Biochemist: A tryptophan stands out at this site, on a helix beside a strand of the target, a DUF4258 domain-containing protein from Halorhodospira halochloris. The binder is a nanobody.

The target sequence is: MLDQLRMAPTDLALATRVINTMAGSEETSVLFSRHARDRQRERGVHDAWVLDVLCRGAVTRADEPQAPHQHHTYRMRLDDAYDRVDVAVTILKERRLLIVTVI

The starting nanobody is: QVQLQESGGGLVQPGGSLRLSCAASGDTSNIFRMGWYRQAPGHQRELVAVKYKFGFIIYTESVKGRFTISRDNARKMVYLQMNSLKPEDTAVYYCNALVYTVEEGVIRMHSYWGQGTQVTVSS

In silico complex, binder last:
Amino acid sequence: MLDQLRMAPTDLALATRVINTMAGSEETSVLFSRHARDRQRERGVHDAWVLDVLCRGAVTRADEPQAPHQHHTYRMRLDDAYDRVDVAVTILKERRLLIVTVI
Amino acid sequence: QVQLQESGGGLVQPGGSLRLSCAASGDTSNIFRMGWYRQAPGHQRELVAVKYKFGFIIYTESVKGRFTISRDNARKMVYLQMNSLKPEDTAVYYCNALVYTVEEGVIRMHSYWGQGTQVTVSS
């Protein structure tokens, strides 16, 4: 599925399925940028809330790659989640997600 | 490490009921999702019902309205109440927990399985 997404990186439904599948799978690592960790601290966003958005949220937009990232950044939200946590995530490779920021 | 122990399987007539239990022990503080999968002979293991840390529940379509997942957080137990059982529900039922760890700021996901309990629905 990741190969398909790389060929159609603005397909939001496909991005949602790829990220939901990765986040709910064993062996997946979720990394956080320094900025994302600062934002979590500022807003009191628990790691488990970020995981909930990744596992059950939907991608609402895809942003073009910005250096140093080589791939699109996906903004995800879980509409039924408490306190409306939006997560910006990029897919580094098949088993590795990077949280770019928390909104 | 998380250890899972299922109980409550057995033989029941069509239309009957069973309640499965799963006890979790070990490092249970970071269980993100818990629930039940099943595997019939010649088939792949399939999701039956899972409950997420924050209360969201997913059922496979074929069991909606008949099965209910519940959790006792104080006892670290998850239950599956199975009503209106059908021969098609015959399978080994496995408890599963999806657990996360945080090491050097990185979250890693781990999956743990019980040994399974047989459910047989037969006249």

How should I read the comparisons?

Structural biologist: The structures and every gain or loss in binding are computed, and none is confirmed by measurement. Each design is compared with its parent, the best design so far. Residues are numbered sequentially along each chain, without an antibody numbering scheme.

Biochemist: What does Val106Met do in the binder's CDR3 loop?

Structural biologist: Predicted binding is reduced. Valine rests against Leu31 on the target strand, and methionine keeps that contact while also reaching target Ser29. The extra reach brings no benefit, perhaps because a flexible chain supports an extended backbone less well than a beta-branched one.

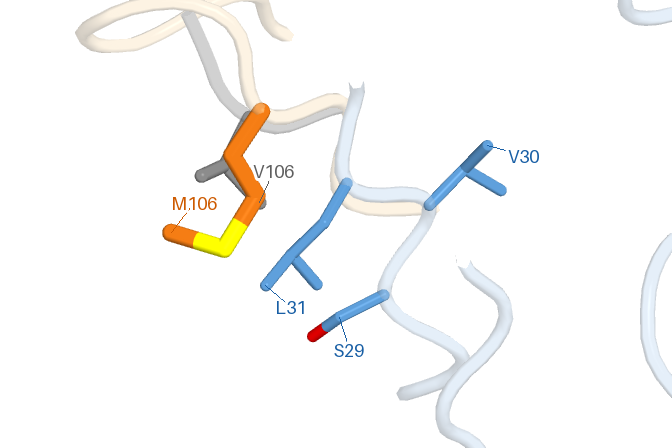
Val106Met is shown with the old side chain in gray, the new one in orange, and target Ser29, Val30 and Leu31 in blue. Dashes in these pictures mark polar contacts in a single prediction; the discussion ignores those that don't recur across predictions.

Biochemist: And Tyr100Leu, in the same loop?

Structural biologist: That design is predicted to bind far worse. The tyrosine lies against Ala48 and Leu51 on the target helix, whereas with leucine the binder cannot be placed reliably. Leucine is hydrophobic but may be a poor substitute for a broad, flat ring.

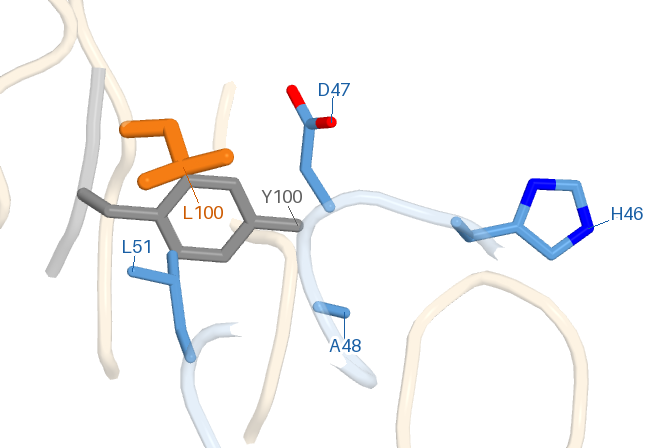
Tyr100Leu is shown beside target His46, Asp47, Ala48 and Leu51.

Biochemist: How does Phe54Ser fare in CDR2?

Structural biologist: The modelled interaction gets weaker. Phenylalanine covers target Ala48, Asp52 and that tryptophan, Trp49. Serine offers a hydrogen bond to Asp52 instead, while binder Lys53 and Tyr100 lose touch with Ala48. The polar contact apparently cannot repay the lost packing.

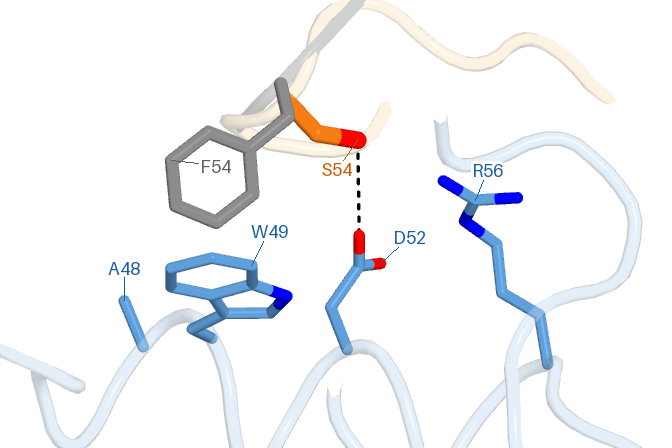
Phe54Ser is shown with target Ala48, Trp49, Asp52 and Arg56.

Biochemist: What about Phe32Leu in CDR1 together with Phe56Tyr in CDR2?

Structural biologist: Predicted binding is improved, and both changes pass into the new parent. Binder Phe32 touches target Leu51, Asp52 and Cys55, while leucine keeps only Leu51. Tyr56 lies against target Arg56, as the phenylalanine does. Leucine may fit the helix more easily, or tyrosine may suit its charged neighbour, but this design cannot separate their contributions.

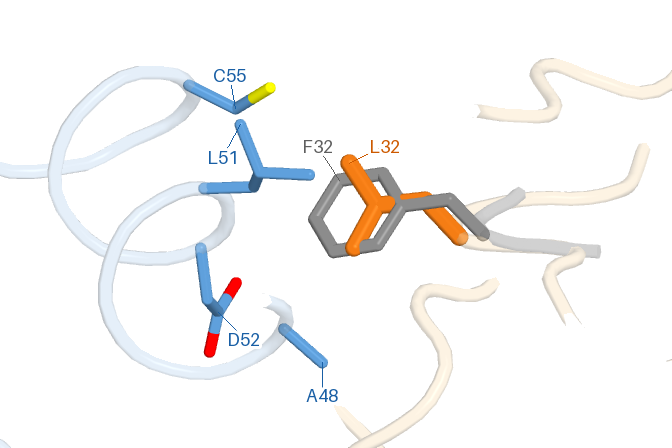
Phe32Leu is shown facing target Ala48, Leu51, Asp52 and Cys55.

Biochemist: What happens with Ser111Ala in CDR3?

Structural biologist: It is predicted to bind worse. Either residue contacts Glu26 in a target loop, but binder Ile107 loses the packing it has against target Val30 in the parent. The hydroxyl may suit the acidic surroundings or help position CDR3, although no hydrogen bond to the target accounts for it.

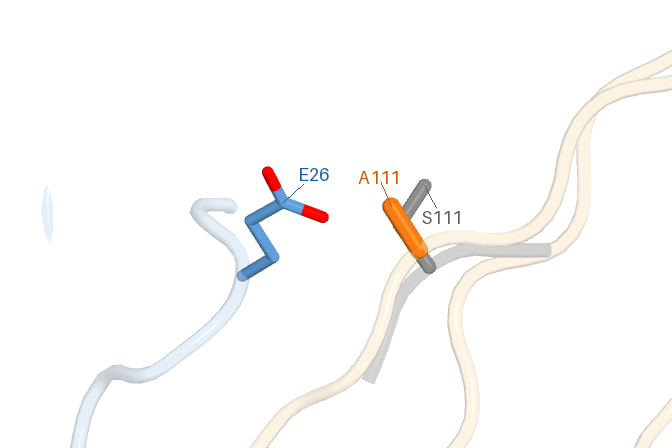
Ser111Ala is shown next to target Glu26.

Biochemist: Back in CDR1, what does Leu32Val do?

Structural biologist: The modelled interaction gets much weaker. Leucine sits against target Leu51, whereas valine only grazes Leu51 and Cys55. Binder Lys53 and Tyr100 also lose contact with target Ala48. Valine seems too short to fill this space, and the neighbouring loops may settle differently as a result.

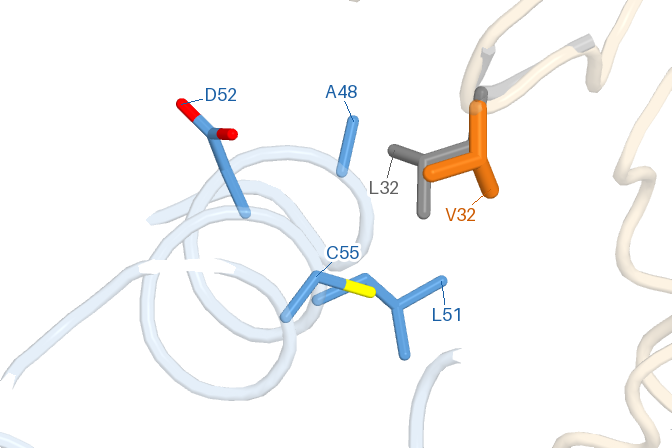
Leu32Val is shown with target Ala48, Leu51, Asp52 and Cys55.

Biochemist: And Val106Thr in CDR3?

Structural biologist: Predicted binding is reduced. Threonine still meets target Leu31, but binder Ile107 no longer packs against target Val30. Threonine keeps valine's branching while trading a methyl for a hydroxyl. Taken with the methionine result, this suggests a preference for a side chain that is both compact and nonpolar.

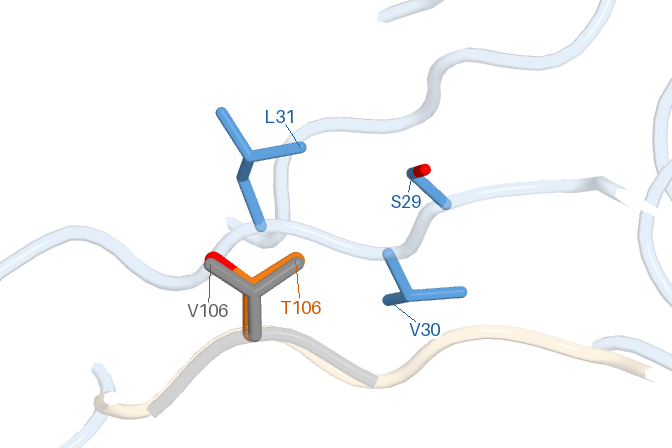
Val106Thr is shown along target Ser29, Val30 and Leu31.

Biochemist: What comes of Tyr52Asp in CDR2?

Structural biologist: Predicted binding is greatly reduced. The parent's tyrosine leans on target Cys55 and Arg56, and aspartate leaves no dependable model of the complex. An acid could in principle pair with arginine, but it removes the ring and may also be repelled by the target's nearby Asp52.

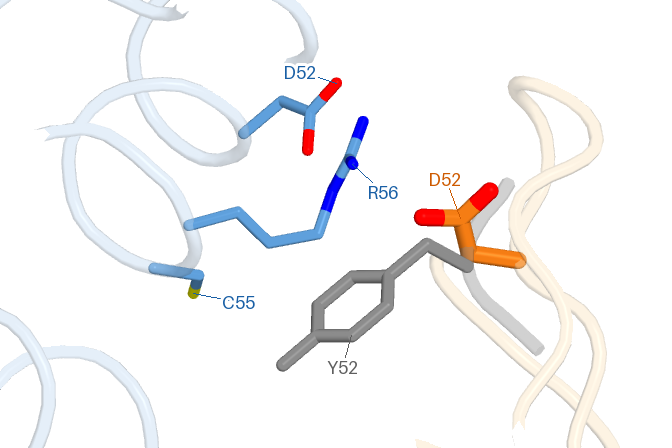
Tyr52Asp in the binder is shown near target Asp52, Cys55 and Arg56.

Biochemist: How about Leu32Glu with Ile107Ala, in CDR1 and CDR3?

Structural biologist: This design is predicted to bind far worse, and its placement is uncertain. In the parent, Leu32 touches target Leu51, while Ile107 makes a backbone hydrogen bond with target Val30 and nestles among target Val30, Phe32, Asp47 and Leu51. Adding charge beside this largely hydrophobic patch or removing bulk from it could each be costly.

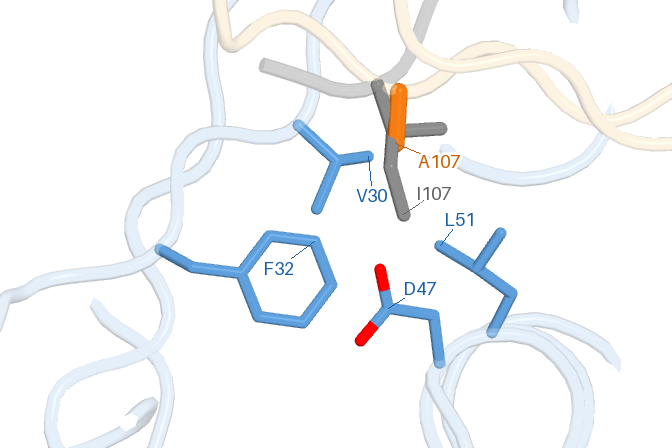
Ile107Ala is shown among target Val30, Phe32, Asp47 and Leu51.

Biochemist: What is the effect of Met109Thr in CDR3?

Structural biologist: The modelled interaction becomes much weaker. Methionine pairs its backbone with target Glu27 and Thr28 and packs against Thr28 and Leu51. Threonine keeps the pairing and adds hydrogen bonds to the target backbone at Ser25 and Thr28, but loses that packing. Binder Lys53 and Ile107 also stop packing against target Ala48 and Val30, respectively. Nonpolar reach appears to matter more here than added hydrogen bonds.

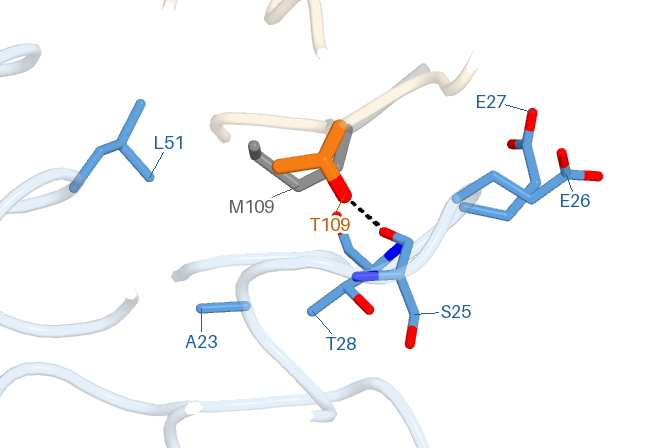
Met109Thr is shown with target Ser25, Glu27, Thr28 and Leu51.

Biochemist: And Leu98Ala combined with Met109Tyr, both in CDR3?

Structural biologist: Predicted binding is sharply reduced. In the parent, Leu98 covers target Gly24 and Met109 reaches target Thr28 and Leu51, but the new design has no trustworthy bound arrangement. Alanine may leave a gap and tyrosine may crowd the space that methionine fits, so neither can be singled out.

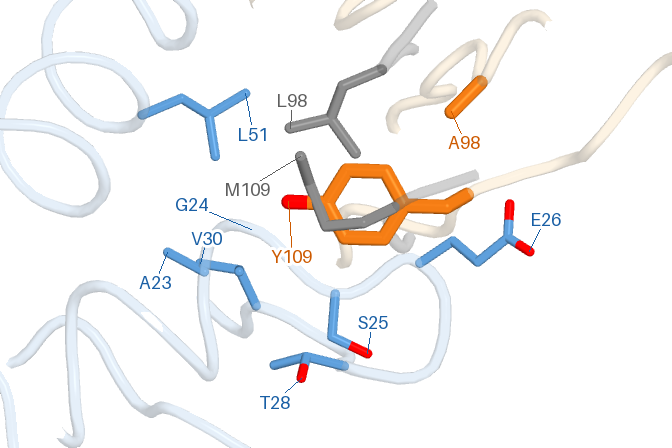
Leu98Ala and Met109Tyr are shown near target Gly24, Thr28, Val30 and Leu51.

Biochemist: What does Tyr100Leu do now that the parent carries Leu32 and Tyr56?

Structural biologist: Again it is predicted to bind far worse. The parent's ring still lies on target Ala48 and Leu51, and leucine again leaves the complex poorly defined. The changes in the other loops do not make up for it.

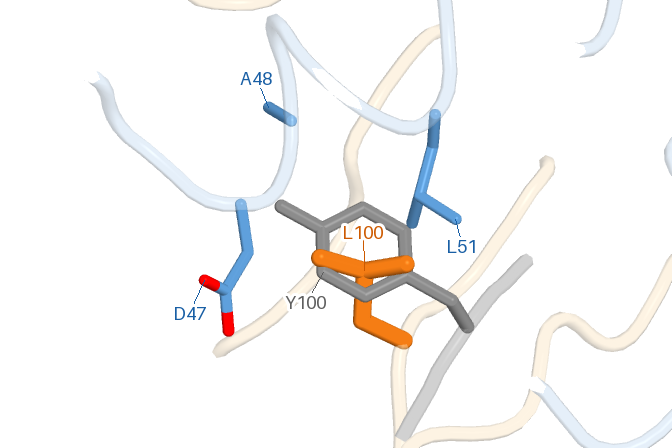
Tyr100Leu is shown with target Asp47, Ala48 and Leu51.

Biochemist: What comes of Tyr52Trp in CDR2?

Structural biologist: The modelled interaction gets stronger, so Trp52 joins Leu32 and Tyr56 in the parent. Tryptophan has the same partners as tyrosine, target Cys55 and Arg56. Its larger ring plausibly covers them more fully, and an indole is generally a good surface for arginine to lie against.

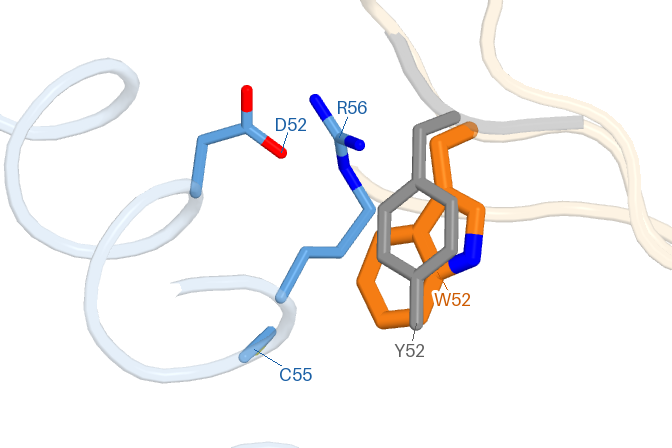
Tyr52Trp in the binder is shown beside target Asp52, Cys55 and Arg56.

Biochemist: How do Leu32Met in CDR1 and Leu98Tyr in CDR3 fare together?

Structural biologist: Predicted binding is reduced. Leu32 touches target Ala48 and Leu51 in this parent, and methionine adds Asp52. Tyr98 keeps leucine's contact with target Gly24 and gains hydrogen bonds to the backbone of Ala23, Gly24 and Ser25. However, binder Ile107 and Met109 lose their packing against target Val30 and Thr28, respectively. Either change might gain local contacts at the expense of the fit along the strand.

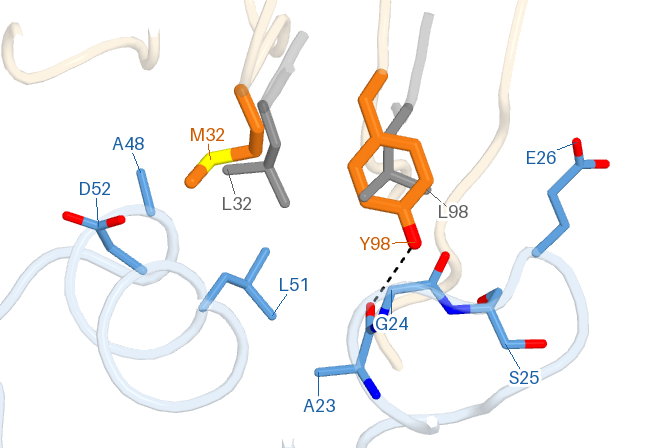
Leu32Met and Leu98Tyr are shown with target Ala23, Gly24, Ser25, Ala48, Leu51 and Asp52.

Biochemist: What about Tyr100Phe with His110Lys, both in CDR3?

Structural biologist: The pair is predicted to bind much worse. Locally little differs, since phenylalanine keeps the contacts with target Ala48 and Leu51, and lysine, like histidine, only brushes target Glu26. Elsewhere, binder Leu98 leaves target Gly24, Ile107 loses its packing against target Val30, and Met109 loses its backbone hydrogen bond with target Glu27. CDR3 seems to sit differently, though this design alone cannot say which change is responsible.

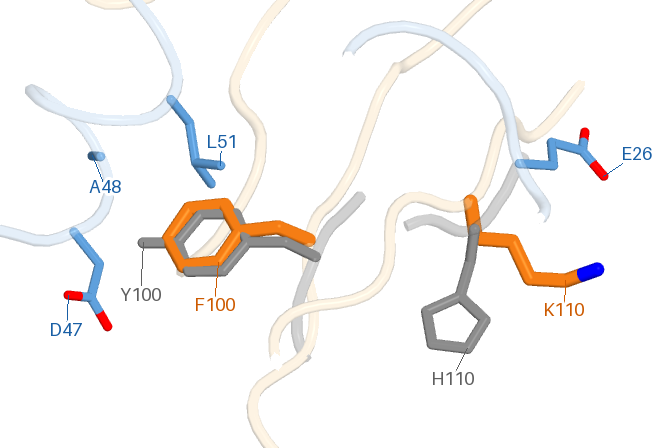
Tyr100Phe and His110Lys are shown with target Glu26, Asp47, Ala48 and Leu51.

Biochemist: And Trp52Ala in CDR2?

Structural biologist: Predicted binding is greatly reduced. Tryptophan spans target Cys55 and Arg56, whereas alanine gives no reliable placement of the binder. Because alanine adds no charge, losing the ring may be enough to explain the aspartate result too.

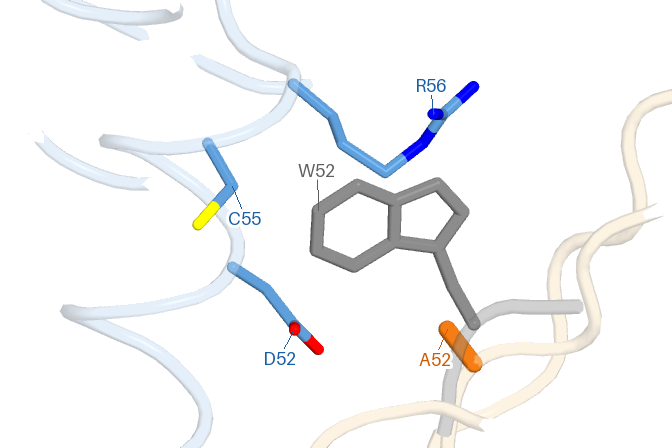
Trp52Ala in the binder is shown facing target Asp52, Cys55 and Arg56.

Biochemist: What does Met109His do in CDR3?

Structural biologist: The modelled interaction is far weaker. Methionine fits against target Thr28 and Leu51, but the histidine complex is too uncertain to assign contacts. A rigid, polar ring probably cannot follow the path of a flexible, nonpolar chain, which agrees with the other replacements here.

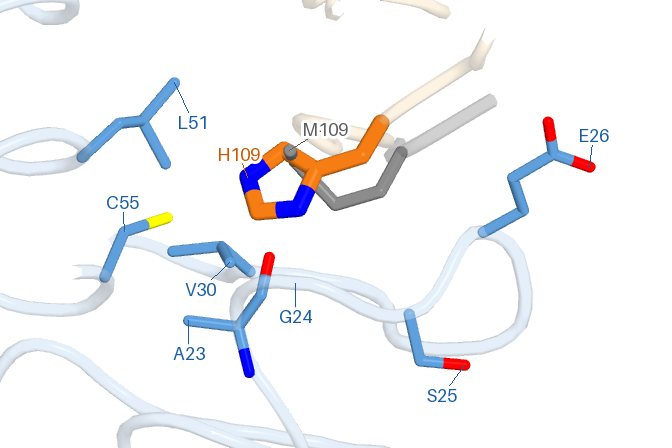
Met109His is shown near target Gly24, Val30, Leu51 and Cys55.

Biochemist: How does Tyr100Phe fare by itself?

Structural biologist: Predicted binding is essentially unchanged, and the parent keeps its tyrosine. Both rings contact target Ala48 and Leu51, so the hydroxyl looks dispensable. This points to His110Lys, alone or in combination with the phenylalanine, as the source of the earlier pair's loss.

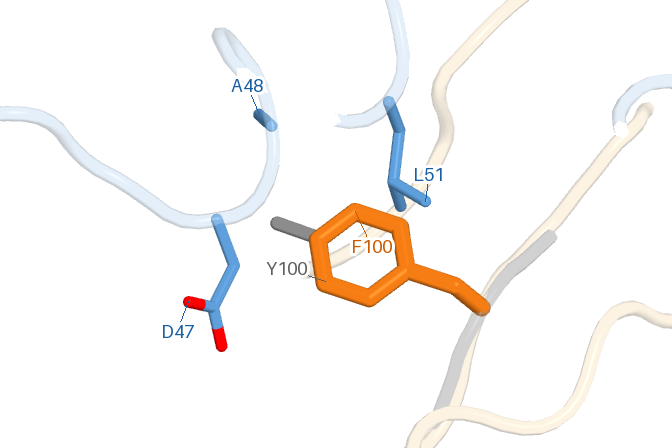
Tyr100Phe is shown beside target Asp47, Ala48 and Leu51.

Biochemist: Which design comes out best overall?

Structural biologist: It is the one carrying Phe32Leu, Tyr52Trp and Phe56Tyr. It is predicted to bind far better than the starting nanobody, and its interface is modelled with confidence.

Its sequence is: QVQLQESGGGLVQPGGSLRLSCAASGDTSNILRMGWYRQAPGHQRELVAVKWKFGYIIYTESVKGRFTISRDNARKMVYLQMNSLKPEDTAVYYCNALVYTVEEGVIRMHSYWGQGTQVTVSS

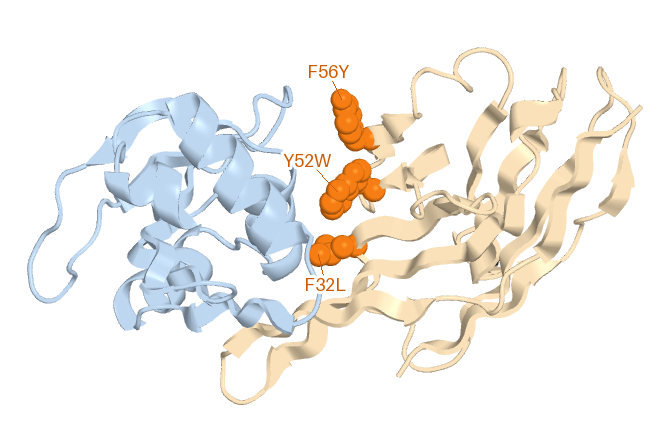
The whole complex is shown with the target in pale blue, the binder in pale orange, and the side chains that differ from the start as orange spheres.

Biochemist: So what does this target want from a binder?

Structural biologist: The predictions favor a CDR3 that runs along the target strand, with Ile107 and Met109 pairing their backbones with it and turning nonpolar side chains toward target Leu51. Around them they favor a compact valine at 106 and serine at 111. The best design also keeps Leu98 against target Gly24, with hydrogen bonds from Gly105 and Arg108 to target Arg37 and Ser29, respectively.

Over the helix, the predictions favor aromatic rings: phenylalanine at binder position 54 beside target Trp49, tyrosine or phenylalanine at 100 over target Ala48 and Leu51, and tryptophan at 52 against target Cys55 and Arg56. Leucine at 32 and tyrosine at 56 are favored as a pair.

They argue against replacing the rings at 52, 54 or 100 with small or aliphatic residues, shortening Leu32, or putting polar side chains at 106 or 109. Extra hydrogen bonds do not improve predicted binding in any design here that gives up packing to make them.